The target is a bacterial aminoglycoside adenylyltransferase.

Target sequence: MSEVLNNQNLAELQLQLIKEVHELLSFLDIPHWLDGGWALDFLLGEISREHKDIDWLIWKKDALRVRAVLTQHRYCQQTLKHPAEHIGFYKQQVYVSFTLNELNEQGQVVTSGRWRDWPYPTGALSAPWGQLRDLRCPIVSAVAQLDVRQNYHLHPAGAPMRAVDALEIKKLQAYIAKQNESD

Starting binder: SKRERLLGAFRSVPKNVQLIIVFAAEPADDQDKKIVARKFIAAAKENGYNITPEEFDELLDIIRELLRAAQ

Modelled complex:
Amino acid sequence: MSEVLNNQNLAELQLQLIKEVHELLSFLDIPHWLDGGWALDFLLGEISREHKDIDWLIWKKDALRVRAVLTQHRYCQQTLKHPAEHIGFYKQQVYVSFTLNELNEQGQVVTSGRWRDWPYPTGALSAPWGQLRDLRCPIVSAVAQLDVRQNYHLHPAGAPMRAVDALEIKKLQAYIAKQNESD
Amino acid sequence: SKRERLLGAFRSVPKNVQLIIVFAAEPADDQDKKIVARKFIAAAKENGYNITPEEFDELLDIIRELLRAAQ
């Protein structure tokens, strides 16, 4: 009973923070894309599991602008191990991170630092907006979400595949197959 | 007065937008300040206020004055 209510309250808080970040960055014309576990939920239109973090992608050149507007809105910046690749904040005990992207010499989207040798698939940042309940925001494409989960454990900077990653790969494959049938 | 008109325009936009205008008065860089100016001037015009870019700068000065007085 209370565990279910606590999870529902946490999801509502995270959705409010997703909305707040999206509105702030949109007002300042700062391109941004929801990533990670929440991006899958916005792709599917439903909450698929409990999330601990909110993950975004932004251009590295906009990192200082994002930091300035978020800290004014009471986000508390965290010191990270690899600050060239991410910036991160806490608000109301929710962690919000921003992966710092740039274009390589071939015009492909890459994360800065250790991930520069692993470009995102074509169209990763050109997907239709995702939607969950009444909230819409830009998201990483389904193909890019799948690519990351299938390959993250193969990169030296990555980590072993988790059980949840395998389940989410199946959901993404099913979504992409269904999308191709409707097109 | 001009001051009253500028503060009226400021109050005519939603509170979350008012907070971004305060951001433009303080640490925002020139790029963000210009973005906020453009979008505020457009929103104010929709609410019946014709605000010039120079008048936006005057509004920011008023806001800075009010912030200092509150400290």

All structures and binding outcomes here are computational predictions, and none has been measured.

## Step 1: Positions 36 and 39

Is the variant with Val36 to Met and Lys39 to His predicted to be a stronger or weaker binder than the starting design? Much weaker, so the start remains the running best.

Both original residues sit in the binder's third helix and rest against the target's Phe27. Lys39 also forms a salt bridge with target Asp29 and hydrogen-bonds to the backbone of target Ser26 and Phe27. The variant cannot be placed reliably on the target. Histidine, shorter and mostly uncharged, probably cannot replace lysine's links, though methionine may share the blame.

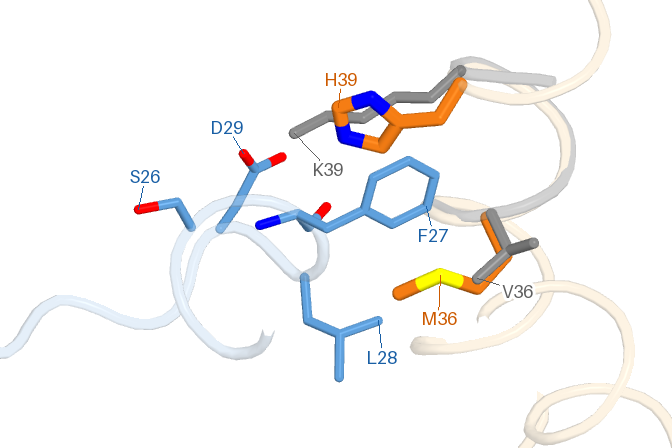
Val36 to Met and Lys39 to His, overlaid on the earlier complex near target Ser26, Phe27, Leu28 and Asp29, with old side chains gray, new ones orange and target residues blue. These views use one predicted model apiece and draw its polar contacts as dashes; a bond that most other predictions lack is treated as absent in the text.

## Step 2: Position 29

Can Asp29 to Phe in the binder be regarded as beneficial for engaging the target? No, it is predicted to be highly detrimental and is dropped.

This loop aspartate only grazes the target's Arg65, yet with phenylalanine no convincing complex emerges. So light a contact does not explain the loss. A bulky, oily ring may disturb the loop or crowd its surroundings.

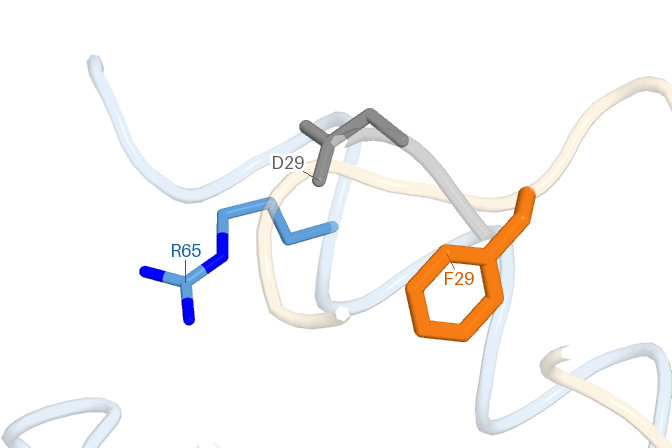
Binder Asp29 to Phe, overlaid on the earlier complex beside target Arg65.

## Step 3: Position 35

True or false: with Ile35 to Arg, the binder is expected to bind less well than the running best. True, far less well, so isoleucine stays.

Ile35, in the third helix, makes a hydrophobic contact with the target's Leu28. The arginine variant has no dependable binding arrangement. A charged group is likely a poor partner for leucine, and the target's nearby Arg65 may repel it.

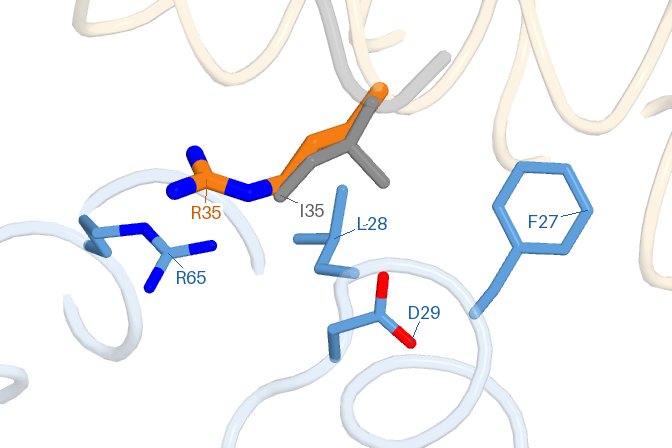
Ile35 to Arg, with target Phe27, Leu28, Asp29 and Arg65.

## Step 4: Positions 20 and 31

Is Ile20 to Val with Gln31 to Asp something I'd regret ordering? Probably, since predicted binding gets much worse. Neither mutation is kept.

Ile20, in the second helix, lies against the target's Leu24 and Phe27, while Gln31, in the third, brushes target Arg65. Where the variant would sit is uncertain. Valine may leave the hydrophobic patch underfilled, and any attraction between aspartate and arginine fails to rescue the pair. Their separate effects are unknown.

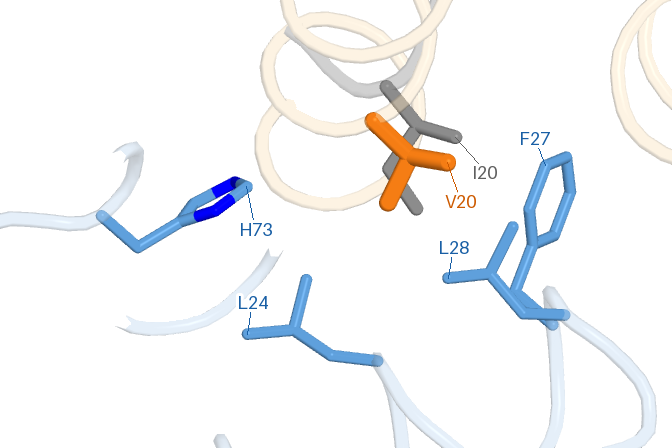
Ile20 to Val, with target Leu24, Phe27, Leu28 and His73.

## Step 5: Positions 4, 16 and 20

Would Glu4 to Lys, Asn16 to Leu and Ile20 to Leu together improve, impair or maintain binding? They are predicted to impair it severely, and the running best stands.

Glu4, in the first helix, has no lasting contact with the target, and Asn16, in the second, only skims target Glu23. Ile20 is the most involved, touching target Leu24 and Phe27. The variant finds no trustworthy fit. Leucine's different branching could spoil the packing at position 20, but the other mutations cannot be excluded.

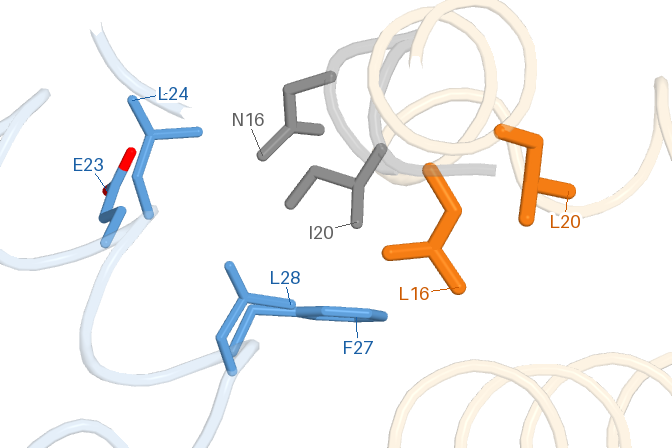
Asn16 to Leu and Ile20 to Leu, overlaid on the earlier complex near target Glu23, Leu24, Phe27 and Leu28.

## Step 6: Position 19

Compared with the running best, does the Leu19 to Phe version have improved binding? No, predicted binding declines, and the mutation is set aside.

Leu19, in the second helix, lightly touches the target's Gln72 and His73. Phenylalanine keeps only the faint His73 contact, while a backbone hydrogen bond appears between binder Val22 and target Gln72. These shifts do not clearly explain the decline, but the ring seems to find little to pack against at this edge.

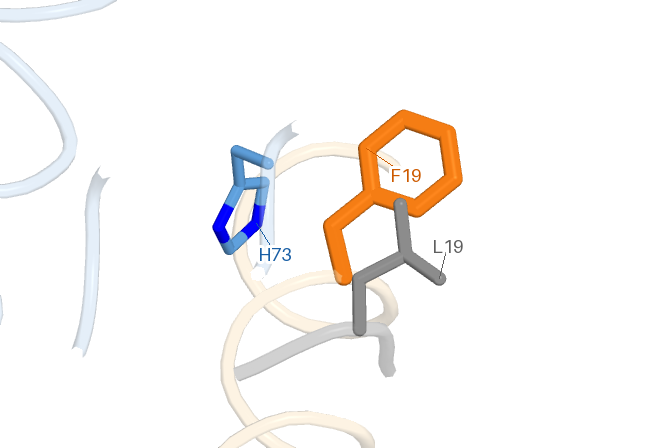
Leu19 to Phe beside target His73.

## Step 7: Positions 22 and 23

Should Val22 to Ile with Phe23 to Met give a stronger or weaker binder than the running best? A much weaker one, by prediction, so both are discarded.

In the second helix, position 22 just reaches the target's Gln72 with either side chain. Phe23 nestles against target Leu28, Ala68, Val69 and Gln72, and methionine keeps these contacts except for Ala68. A flexible chain probably fills this site less well than a broad, rigid ring, although its effect is not isolated.

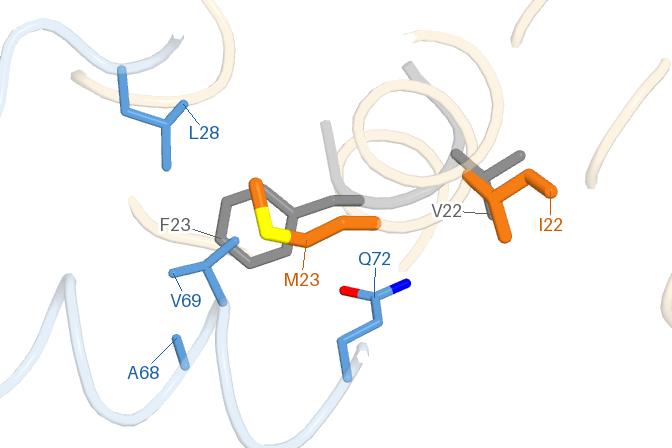
Val22 to Ile and Phe23 to Met, with target Leu28, Ala68, Val69 and Gln72.

## Step 8: Positions 23 and 29

Is Phe23 to Asn with Asp29 to Gln expected to benefit engagement of the target? No, the computed effect is strongly detrimental, and neither carries forward.

The variant has no credible position on the target. Small, polar asparagine seems ill suited to replace a ring lying on target Leu28, Ala68 and Val69. Glutamine also removes the loop's negative charge near target Arg65 and lengthens the side chain, so either mutation could contribute.

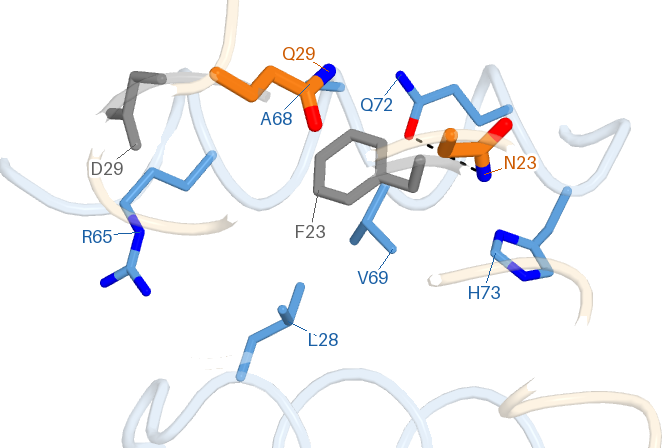
Binder Phe23 to Asn and Asp29 to Gln, with target Leu28, Arg65, Ala68, Val69, Gln72 and His73.

## Step 9: Positions 23 and 36

True or false: with Phe23 to Leu and Val36 to Leu, predicted binding falls below that of the running best. True, and by a wide margin, so the running best is unchanged.

Both replacements are hydrophobic, yet no reliable complex results. Leucine offers less surface than Phe23 to the site around target Val69, and needs more room than Val36 beside target Phe27. Shape appears to matter as well as oiliness, though it is unclear at which position.

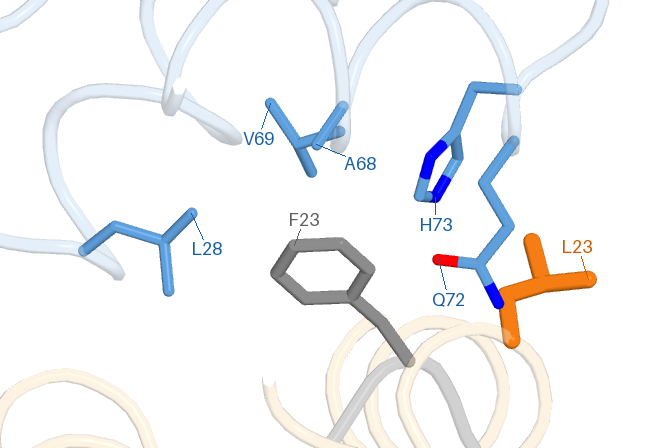
Phe23 to Leu, overlaid on the earlier complex near target Leu28, Ala68, Val69, Gln72 and His73.

## Step 10: Positions 20 and 31

Would I regret ordering Ile20 to Leu with Gln31 to Leu? Probably, as modelled binding drops sharply. The pair is not retained.

The original contacts, Ile20 with target Leu24 and Phe27 and Gln31 faintly with target Arg65, give way to an uncertain placement. Leucine at 20 also features in step 5, which casts suspicion on it. However, putting an oily side chain beside the charged arginine could be costly too.

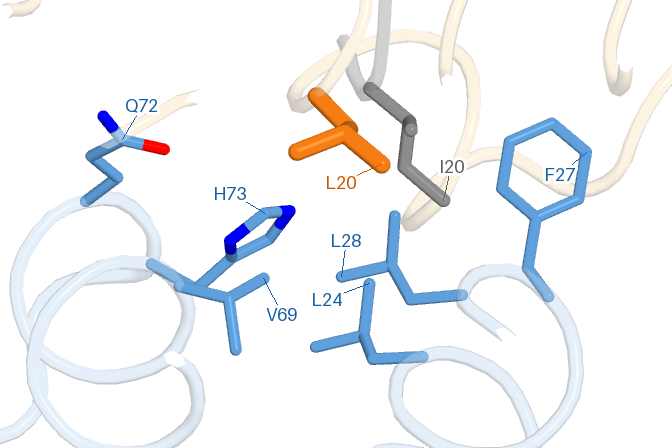
Ile20 to Leu, with target Leu24, Phe27, Leu28, Val69, Gln72 and His73.

## Step 11: Positions 19 and 29

Are Leu19 to Glu and Asp29 to Ser likely to improve, impair or maintain binding? They are predicted to improve it, and this variant becomes the running best.

Glu19 retains only a glancing contact with the target's His73, and Ser29 loses the aspartate's slight touch on target Arg65. The contacts do not account for the gain, and neither mutation can claim it alone. Given the phenylalanine results at both positions, a polar residue may suit the edge at 19 and a small one the loop at 29.

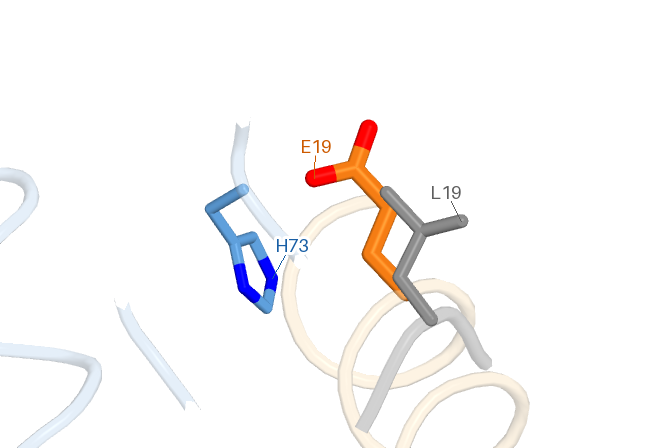
Leu19 to Glu beside target His73.

## Step 12: Position 31

Does the Gln31 to Val version bind better than the running best? No, its predicted binding is far poorer, so glutamine remains.

In the running best, Gln31 now lies firmly against the target's Arg65. With valine, the binder's location becomes doubtful. Valine is short, nonpolar and less comfortable in a helix. Together with the aspartate and leucine variants, this suggests the position needs both glutamine's reach and its polar tip.

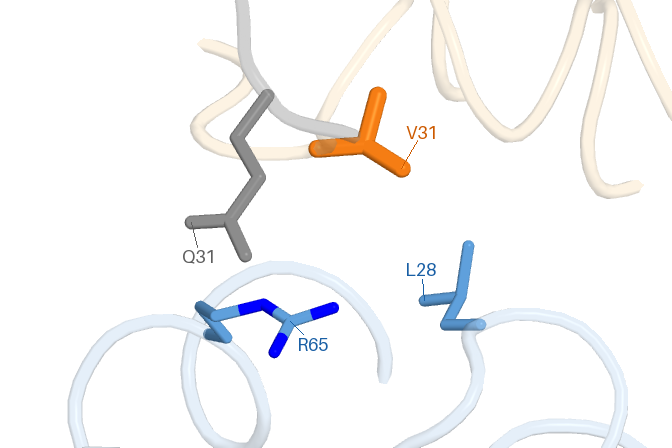
Gln31 to Val, overlaid on the earlier complex near target Leu28 and Arg65.

## Step 13: Position 20

Is the Ile20 to Phe variant a stronger or weaker binder than the running best? Stronger, according to the prediction, and it takes over as the running best.

Phenylalanine keeps isoleucine's contacts with the target's Leu24 and Phe27 and extends to its Leu28 and Val69. As the only mutation, it earns the credit. The larger ring probably fills hydrophobic space that isoleucine leaves open and that valine and leucine would not fill either.

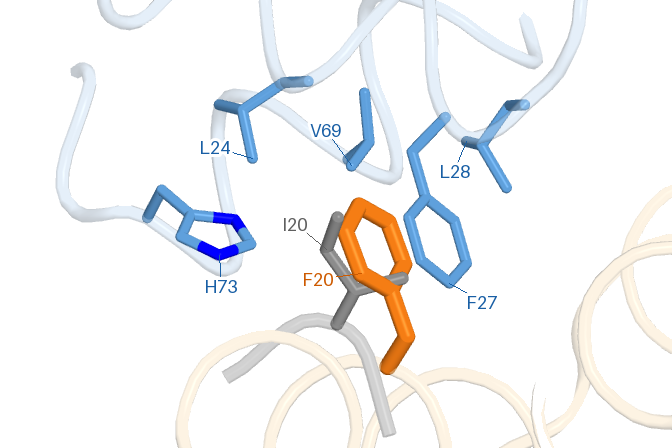
Ile20 to Phe, with target Leu24, Phe27, Leu28, Val69 and His73.

## Step 14: Positions 16, 27 and 57

Can Asn16 to Tyr, Pro27 to Ala and Asp57 to Ala be regarded as beneficial? Yes, they are predicted to help, and all enter the running best.

Asn16 by now grazes the target's Phe27, whereas Tyr16 packs against it, plausibly a favorable meeting of aromatic rings. Binder Ala27, ending the second helix, lightly touches target Ala68 and Gln72, where proline made no consistent contact. Binder Glu26 also gains a hydrogen bond to Gln72, perhaps because removing proline lets the helix settle. Position 57, in the fourth helix, has no regular target contact before or after. The gain belongs to the set.

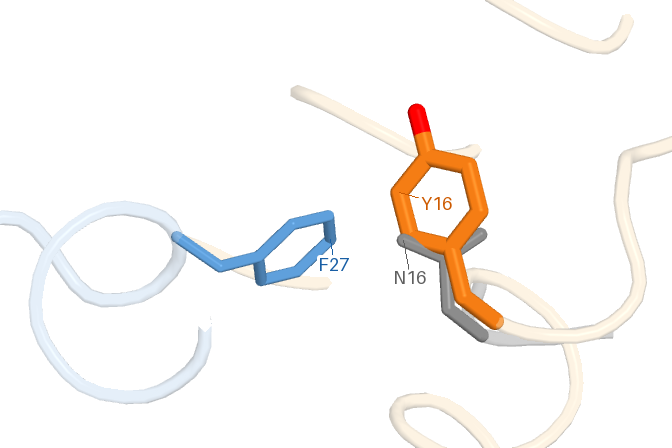
Asn16 to Tyr beside target Phe27.

## Step 15: Positions 26 and 42

True or false: with Glu26 to Thr and Ala42 to Lys, the binder no longer binds as well as the running best. False; it is expected to bind about as well, and the running best is retained.

Threonine preserves Glu26's hydrogen bond to the target's Gln72, suggesting that this link does not require a negative charge. Position 42, in the third helix, makes no sustained target contact as either alanine or lysine.

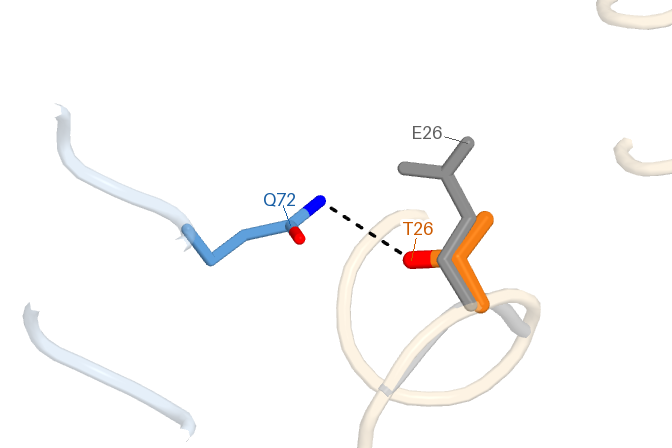
Glu26 to Thr beside target Gln72.

## What the target wants

The overall best comes from step 14 and carries Asn16 to Tyr, Leu19 to Glu, Ile20 to Phe, Pro27 to Ala, Asp29 to Ser and Asp57 to Ala. Its interface is modelled with confidence, and its predicted binding is far better than the start's.

Final binder: SKRERLLGAFRSVPKYVQEFIVFAAEAASDQDKKIVARKFIAAAKENGYNITPEEFAELLDIIRELLRAAQ

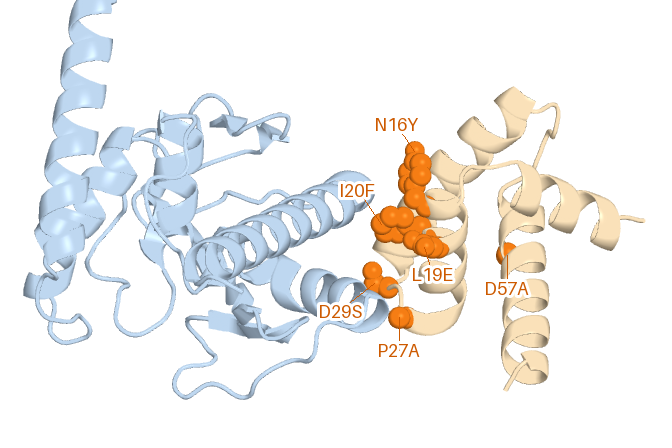
The final complex, with the target pale blue, the binder pale orange and side chains that differ from the start as orange spheres.

The predictions favor aromatic rings on the binder's second helix: Tyr16 against target Phe27, Phe20 across target Leu24, Phe27, Leu28 and Val69, and Phe23 on target Leu28, Ala68, Val69 and Gln72. From the third helix, hydrophobic Ile35 helps cover target Leu28.

Around that core, they favor matched polar groups. Binder Gln31 rests on target Arg65, and binder Asp32 forms a salt bridge with that arginine while touching target Leu28. Binder Arg38 and Lys39 pair with target Asp29, and Lys39 also contacts target Phe27 and hydrogen-bonds to its backbone. At binder position 26, glutamate or threonine can hydrogen-bond to target Gln72.

On the binder, the predictions argue against phenylalanine at 19 or 29, valine at 31 and arginine at 35. Less directly, because the mutations come in combination, they discourage valine or leucine at 20, nonaromatic residues at 23, larger side chains at 36 and histidine at 39.